Researcher: The target is Cupin 2 conserved barrel domain-containing protein: MNVYQDIPAALADELIQTLAGAGGVRIERIVSRGHSSPPGFWYEQAEHEWVLLLKGEACLRFERGDRMLLLIEGDHVTIPAGERHRVEWTRNDGTDTIWLAVFYAQATADK

The starting antibody Fv, with heavy (HC) and light (LC) chains each numbered sequentially, is: VH: QVQLVQSGAEVKKPGASVKVSCKAFGYNIRIYDMHWVRQAPGQGLEWVGWIGPVFNKTNYAQKFQGRVTMTRDTSISTAYMELSRLRSDDTAVYYCARAQFLPDDDDIWGQGTMVTVSS VL: DIQMTQSPSSVSASVGDRVTIACRASESIDDALNWYQQRPGKAPQLLIYAADNLESGVPSRFSGSGSGTDFTLTINSLQPEDFATYYCQQDYKVPYTFGGGTKLEIK

Folding the sequences together gives this model.
Amino acid sequence: MNVYQDIPAALADELIQTLAGAGGVRIERIVSRGHSSPPGFWYEQAEHEWVLLLKGEACLRFERGDRMLLLIEGDHVTIPAGERHRVEWTRNDGTDTIWLAVFYAQATADK
Amino acid sequence: QVQLVQSGAEVKKPGASVKVSCKAFGYNIRIYDMHWVRQAPGQGLEWVGWIGPVFNKTNYAQKFQGRVTMTRDTSISTAYMELSRLRSDDTAVYYCARAQFLPDDDDIWGQGTMVTVSS
Amino acid sequence: DIQMTQSPSSVSASVGDRVTIACRASESIDDALNWYQQRPGKAPQLLIYAADNLESGVPSRFSGSGSGTDFTLTINSLQPEDFATYYCQQDYKVPYTFGGGTKLEIK
């Protein structure tokens, strides 16, 4: 499969597709086309998330410190489990923004 | 190796302006906010403000609002802080810093730039 | 603005002692509290982030605790190189603010 291909011409909502998963790891392709998090919405996930921007441009906002990250093609970050964040915007000019996300569990030593 | 290297010491008269530079090595300043912190001789640390990665958005502490301007030029990996209408109580060491935020980030500080304001 | 109050302003202690420094925020900052060490003539160095996480390379004799408004830095066997000034700092919301500092003097 090619992560740059098979994207619908009409995209009402973000397209989320699991590419692989095993052993507590999940790998997703996420396609945005100007989509952003609804007002007041924050992700707060139990898993760590490593995310790579493959194409496009996006802004992540973090509740802690009111910080923002600007991601362009090739940029990657790790969002720790429990870190509240949202997609502030994605490129809104008809260009697809393509994310590769890897979700993985916290170390189990604390359980 | 990641480091922040600041411009050299400055001596200024009251009413003048100073522009301190902070050049980053070993990482992309586009992605991270850059903080500026000052310390008057014998005194504590004081946050001046930061410039963020998205649209060069800035946040300044209230006491500096209207006198400080933070900018950056990502093409040369350099951030700047300009402080205008200087007065003697602006005499301080000025630090630039990339603060720890996400797990893979290290806290990195420049060596500091002494700015002396005297008649 | 969130005010950060540190106590004590100074402390004198011997090598091997346990030292505790307190920091109080004027409103809840969850766990968004950092501790910095500053040796004379040097830039500050991060010791603890998010209340209780040790920065890479920081000796295990340093520890942090607390949440909400009340936070503590503990040094468990004071060493001569620990002579420094310690600052707490909140990064919960802008403007970020520092405590007034605690000067640790070795007897």
């Amino acid at each position: 499969m090619n992560v740059y291909q098979d994207i619908p011409a009409a995209l009402a909502d973000e397209l989320i597709q699991t590419l692989a998963g095993a052993g507590g790891v999940r790998i997703e392709r996420i396609v945005s086309r100007g989509h952003s998090s609804p007002p007041g919405f924050w992700y707060e996930q139990a898993e760590h998330e490593w995310v790579l921007l493959l194409k496009g441009e996006a802004c992540l906002r973090f509740e802690r410190g009111d910080r923002m990250l600007l991601l362009i093609e090739g940029d990657h970050v790790t969002i720790p489990a429990g870190e509240r964040h949202r997609v502030e915007w994605t490129r809104n000019d008809g260009t697809d923004t393509i994310w590769l996300a890897v979700f993985y569990a916290q170390a189990t030593a604390d359980k | 190796q990641v480091q922040l290297v600041q411009s050299g010491a400055e001596v200024k008269k009251p009413g003048a302006s100073v522009k301190v530079s902070c050049k980053a090595f070993g990482y992309n300043i586009r992605i991270y906010d850059m903080h500026w912190v000052r310390q008057a001789p014998g005194q504590g640390l004081e946050w001046v403000g930061w410039i963020g990665p998205v649209f060069n958005k800035t946040n300044y502490a209230q006491k500096f609002q209207g006198r400080v301007t933070m900018t950056r030029d990502t093409s040369i990996s350099t951030a700047y802080m300009e402080l205008s209408r200087l007065r003697s109580d602006d005499t301080a060491v000025y630090y630039c810093a990339r603060a720890q935020f996400l797990p893979d980030d290290d806290d990195i500080w420049g060596q500091g730039t002494m700015v002396t304001v005297s008649s | 603005d969130i005010q950060m109050t540190q106590s004590p302003s100074s402390v004198s202690a011997s090598v091997g002692d346990r030292v505790t420094i307190a920091c109080r925020a004027s409103e809840s900052i969850d766990d968004a509290l950092n501790w910095y060490q500053q040796r004379p003539g040097k830039a500050p160095q991060l010791l603890i982030y998010a209340a209780d996480n040790l920065e890479s390379g920081v000796p295990s004799r340093f520890s942090g605790s607390g949440s909400g408004t009340d936070f503590t830095l503990t040094i468990n066997s004071l060493q001569p190189e620990d002579f420094a000034t310690y600052y707490c700092q909140q990064d919960y919301k802008v403007p970020y603010t520092f405590g007034g500092g605690t000067k640790l003097e070795i007897k």

Modeller: All structures and binding outcomes here are predictions, with no measurements behind them.

Researcher: The first step puts phenylalanine in place of LC Tyr96, which rests against target Gly65 and hydrogen-bonds to its backbone. Is that harmful or helpful?

Modeller: Helpful, the predictions suggest, so this becomes the current lead. The ring still meets Gly65 without the hydrogen bond, so the hydroxyl may not repay the cost of burying it.

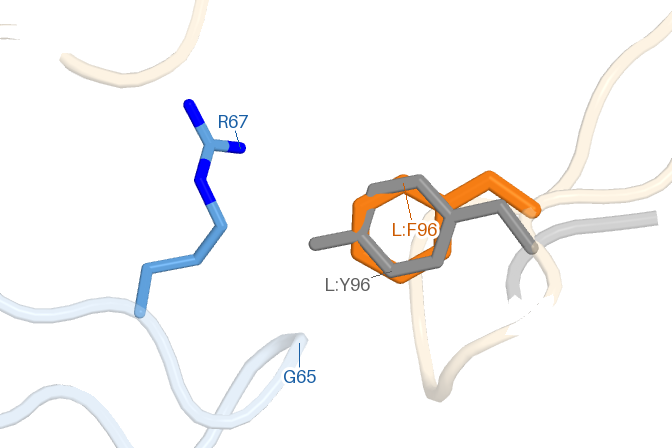
Phenylalanine (orange) in place of LC Tyr96 (gray), with target Gly65 and Arg67 in blue. Here and below, any dashes link polar atoms that lie close in one sampled model; a bond that most other predictions lack is treated as absent in the text.

Researcher: HC Asp33 forms a salt bridge with target Arg67. Does asparagine in its place improve binding?

Modeller: No, a predicted regression, and aspartate stays. Asparagine hydrogen-bonds to the backbone of target Asp66 and Met68, which seemingly fails to offset the lost charge pair and the rearranged contacts elsewhere.

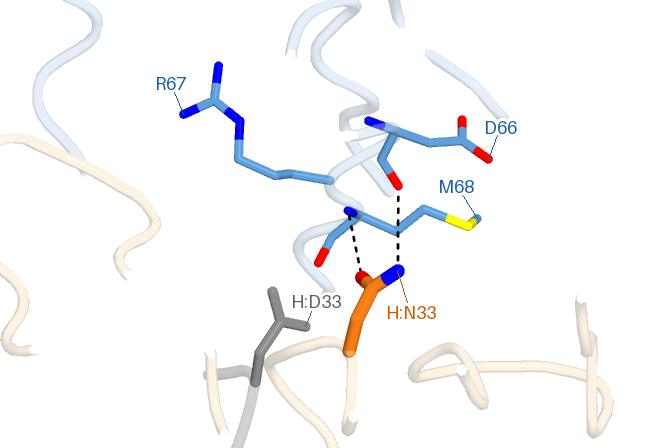
Asparagine in place of HC Asp33, with target Asp66, Arg67 and Met68.

Researcher: HC Arg30 pairs with target Asp75, lies against Ile72 and bonds to the Leu70 backbone. Your verdict on asparagine there: tighter, looser or the same?

Modeller: About the same, as modelled, so the current lead stands. Asparagine only grazes Leu70, suggesting that arginine's contacts bring little net benefit.

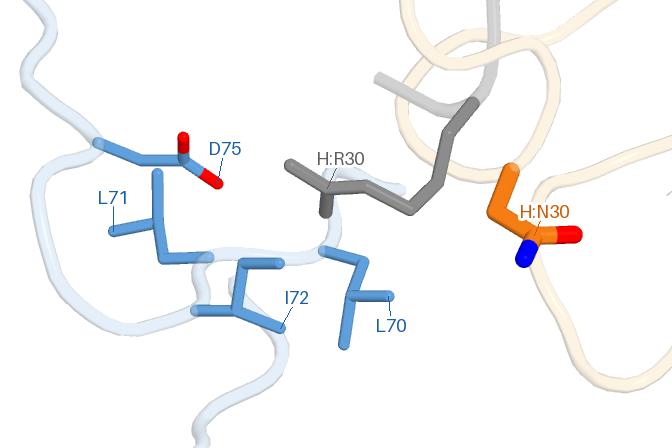
Asparagine in place of HC Arg30, with target Leu70, Ile72 and Asp75.

Researcher: HC Ile31 just brushes target Met68, Leu69, Leu70 and Asp75. Does lysine in its place hurt or help?

Modeller: It is predicted to help, and is carried forward. Lysine settles against Asp75 in a salt bridge, while HC Arg30 gives up the contacts you just described. Position 31 may be the better place from which to offer that carboxylate a positive charge.

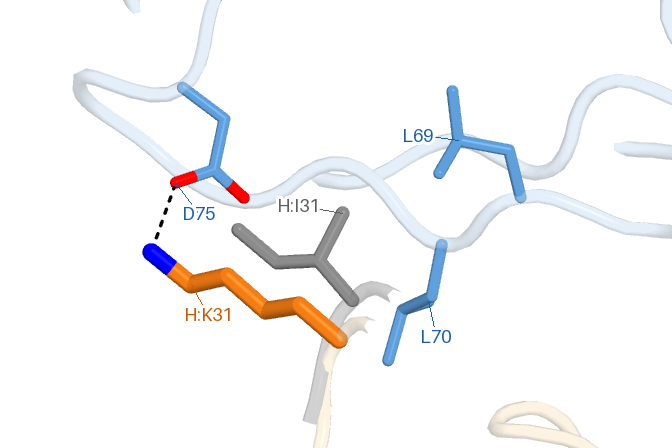
Lysine in place of HC Ile31, with target Leu69, Leu70 and Asp75.

Researcher: HC Phe101 contacts target Phe62, Arg64 and Arg67, and its backbone bonds to Arg64. Is tryptophan in its place an improvement?

Modeller: No, computed binding weakens, and the swap is dropped. Tryptophan keeps Phe62 and Arg67 but loses Arg64, and HC Leu102 comes off target Val77. The larger ring probably crowds the loop.

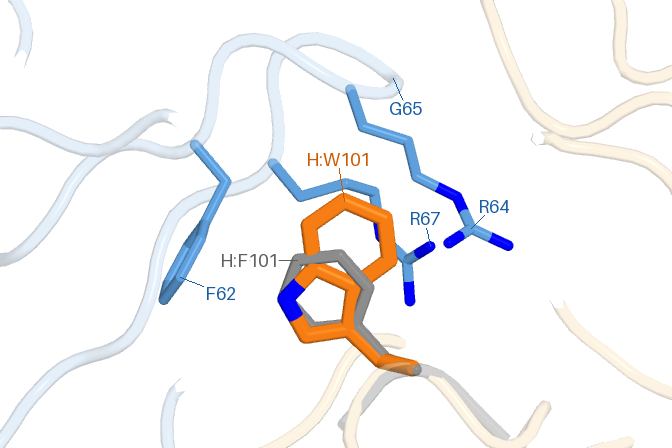
Tryptophan in place of HC Phe101, with target Phe62, Arg64 and Arg67.

Researcher: With HC Lys31 present, HC Asp33 still pairs with target Arg67. Is asparagine in place of Asp33 tighter, looser or the same in this setting?

Modeller: About the same by prediction, so it is not adopted. The binder shifts: asparagine bonds to the target Met68 backbone, and HC Trp50 engages target Asp66 and Met68. Those contacts may compensate for the missing salt bridge this time.

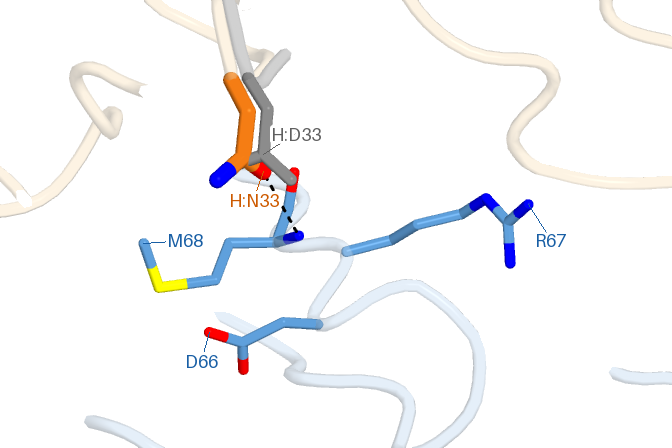
Asparagine in place of HC Asp33, with the old binder overlaid on the new pose beside target Asp66, Arg67 and Met68.

Researcher: Is leucine in place of HC Phe101, the ring against target Phe62, Arg64 and Arg67, harmful or helpful?

Modeller: Harmful in the predictions, leaving the current lead unchanged. Leucine touches Phe62, Arg67 and now target Leu69, and keeps the backbone bond to Arg64. Packing against Arg64 goes, as does the HC Asp33 salt bridge, and either loss could matter.

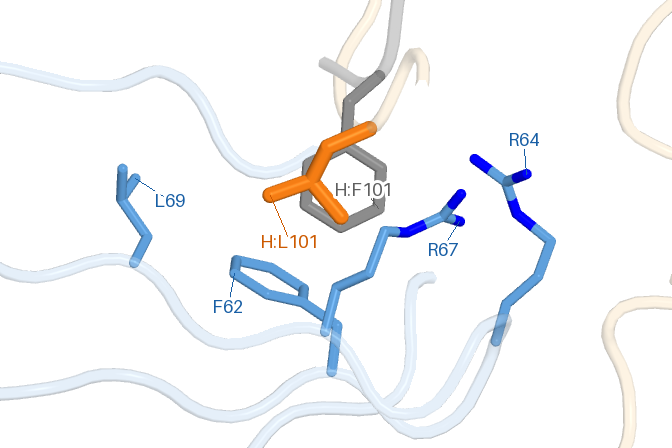
Leucine in place of HC Phe101, with target Phe62, Arg64, Arg67 and Leu69.

Researcher: HC Leu102 nestles against target Phe62 and Val77. Does the asparagine variant bind better?

Modeller: No, it is expected to bind worse, and is set aside. Asparagine hydrogen-bonds to the target Thr78 backbone but leaves both nonpolar partners. A polar amide is probably poor cover for this hydrophobic strand surface.

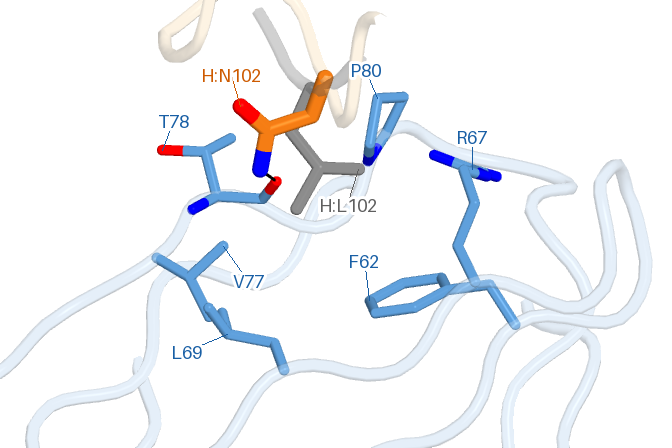
Asparagine in place of HC Leu102, with target Phe62, Val77 and Thr78.

Researcher: And threonine in place of HC Leu102, on that same patch: tighter, looser or the same?

Modeller: Looser, as computed, so leucine remains. Threonine retains target Val77 but seems too short to reach Phe62. As in the previous step, HC Asp33 also loses its salt bridge.

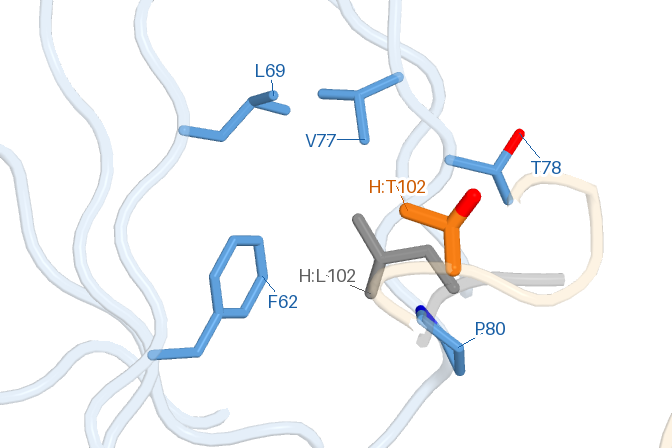
Threonine in place of HC Leu102, with target Phe62 and Val77.

Researcher: Does tyrosine in place of HC Leu102, again facing target Phe62 and Val77, hurt or help?

Modeller: It hurts predicted binding badly and is rejected. Tyrosine touches both and adds target Leu69, but target Arg64 loses its bonds to HC Phe101 and LC Asp91, pairing with LC Asp31 instead. The contacts alone don't explain so large a drop; the bulky ring or its hydroxyl may fit poorly.

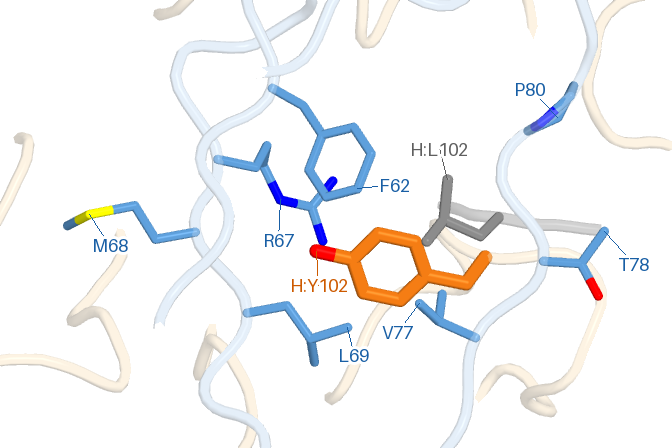
Tyrosine in place of HC Leu102, with target Phe62, Leu69 and Val77.

Researcher: The next step combines leucine in place of HC Met34, which has no consistent target contact, with lysine in place of HC Gln100, which skims target Arg67. Is that an improvement?

Modeller: Yes, a predicted improvement, and both join the current lead. Neither new residue holds a steady contact with the target, so the contacts offer no explanation, and neither swap can be credited alone.

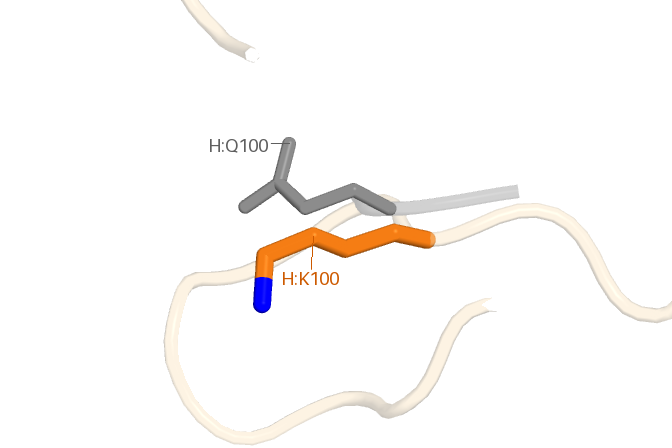
Lysine in place of HC Gln100, with no target residue near enough to show.

Researcher: HC Pro103 sits against target Pro80. What is the verdict on isoleucine in its place?

Modeller: Much the same modelled binding, so proline is retained. Isoleucine leans on target Thr78 instead, plausibly an even trade.

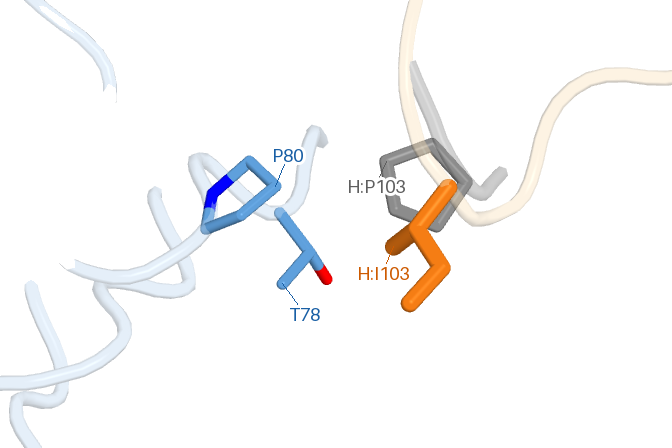
Isoleucine in place of HC Pro103, with target Thr78 and Pro80.

Researcher: LC Lys93 makes only glancing contact with target Gly65. Is tyrosine in its place harmful or helpful?

Modeller: Neither, the predictions suggest, and lysine stays. Contacts shuffle elsewhere, but tyrosine finds no lasting partner, so this side chain probably contributes little.

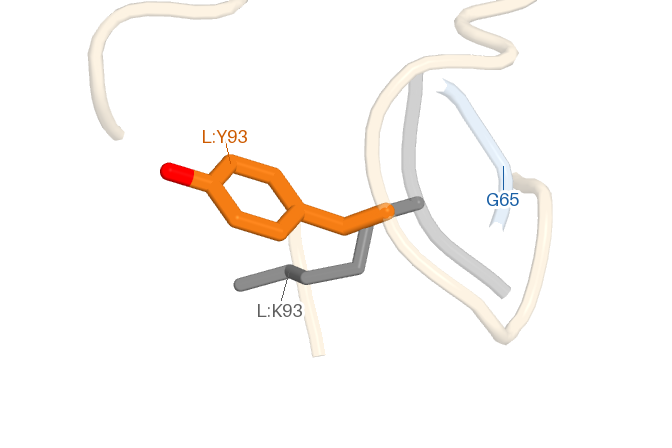
Tyrosine in place of LC Lys93, with target Gly65.

Researcher: HC Phe101 still lies against target Phe62, Arg64 and Arg67, with its backbone bond to Arg64. Does methionine in its place improve binding?

Modeller: Yes, computed binding improves, making this the current lead. Methionine releases Arg64 but spans target Phe62, Arg67, Met68 and Leu69, while the HC Lys100 backbone bonds to Arg67. A flexible, unbranched chain may follow this surface better than rings or leucine, though the earlier swaps here lacked HC Leu34 and Lys100.

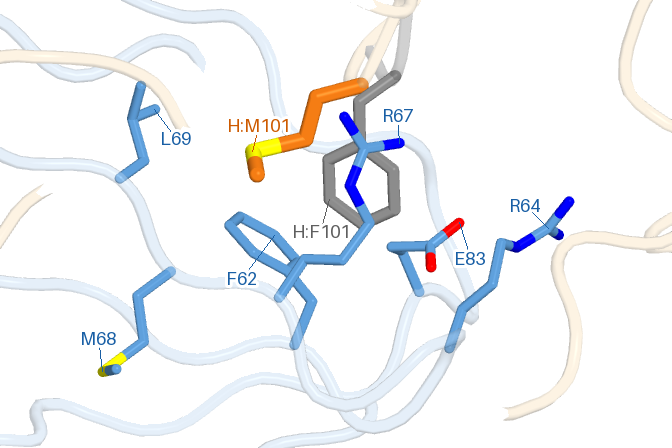
Methionine in place of HC Phe101, with target Phe62, Arg67, Met68 and Leu69.

Researcher: LC Ala50 scarcely reaches target Arg64. With tryptophan in its place, is binding tighter, looser or the same?

Modeller: Tighter by prediction, and the swap is kept. Tryptophan covers target loop residues Arg64, Pro80 and Glu83. That added surface likely outweighs Arg64 losing its contact with LC Ala32 and its salt bridge to LC Asp91.

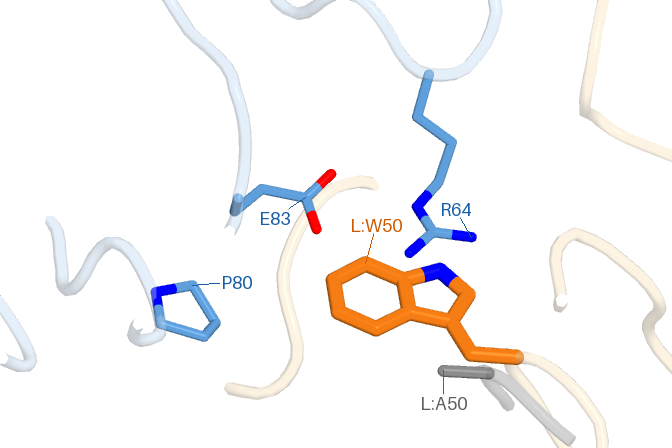
Tryptophan in place of LC Ala50, with target Arg64, Pro80 and Glu83.

Researcher: Which variant ranks highest overall?

Modeller: The one carrying HC Lys31, Leu34, Lys100 and Met101 with LC Trp50 and Phe96. It is predicted to bind far better than the start, with a confidently modelled interface: VH: QVQLVQSGAEVKKPGASVKVSCKAFGYNIRKYDLHWVRQAPGQGLEWVGWIGPVFNKTNYAQKFQGRVTMTRDTSISTAYMELSRLRSDDTAVYYCARAKMLPDDDDIWGQGTMVTVSS VL: DIQMTQSPSSVSASVGDRVTIACRASESIDDALNWYQQRPGKAPQLLIYWADNLESGVPSRFSGSGSGTDFTLTINSLQPEDFATYYCQQDYKVPFTFGGGTKLEIK

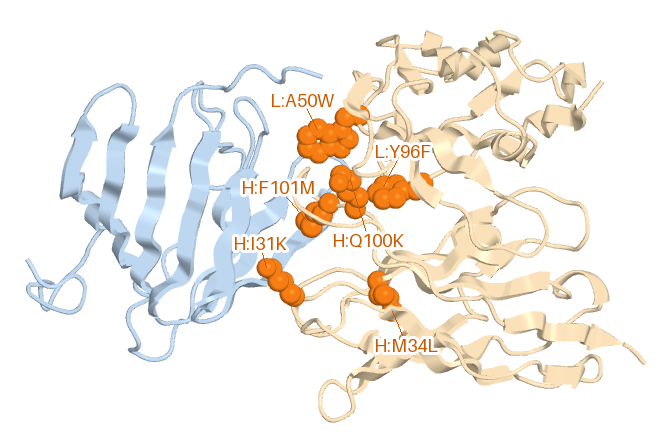
The final complex, with the target pale blue, the binder pale orange and side chains that differ from the start as orange spheres.

Researcher: What does this target want from a binder?

Modeller: The predictions favor well-fitted nonpolar side chains over the target strands bearing Phe62, Met68 and Leu69: flexible methionine at HC 101 and leucine at HC 102, with HC Pro53 and Val54 covering further strand surface. Against the target's loops they favor aromatic rings, tryptophan at LC 50 and phenylalanine at LC 96, while the backbones of LC Asp91 and Tyr92 hold target Gly65.

They also favor complementary charges: lysine at HC 31 near target Asp75, though that contact ends up as packing rather than a salt bridge, and aspartate at HC 33 facing target Arg67, a pairing whose value depends on context. They argue against tryptophan or leucine at HC 101, and against small polar residues or, above all, tyrosine at HC 102.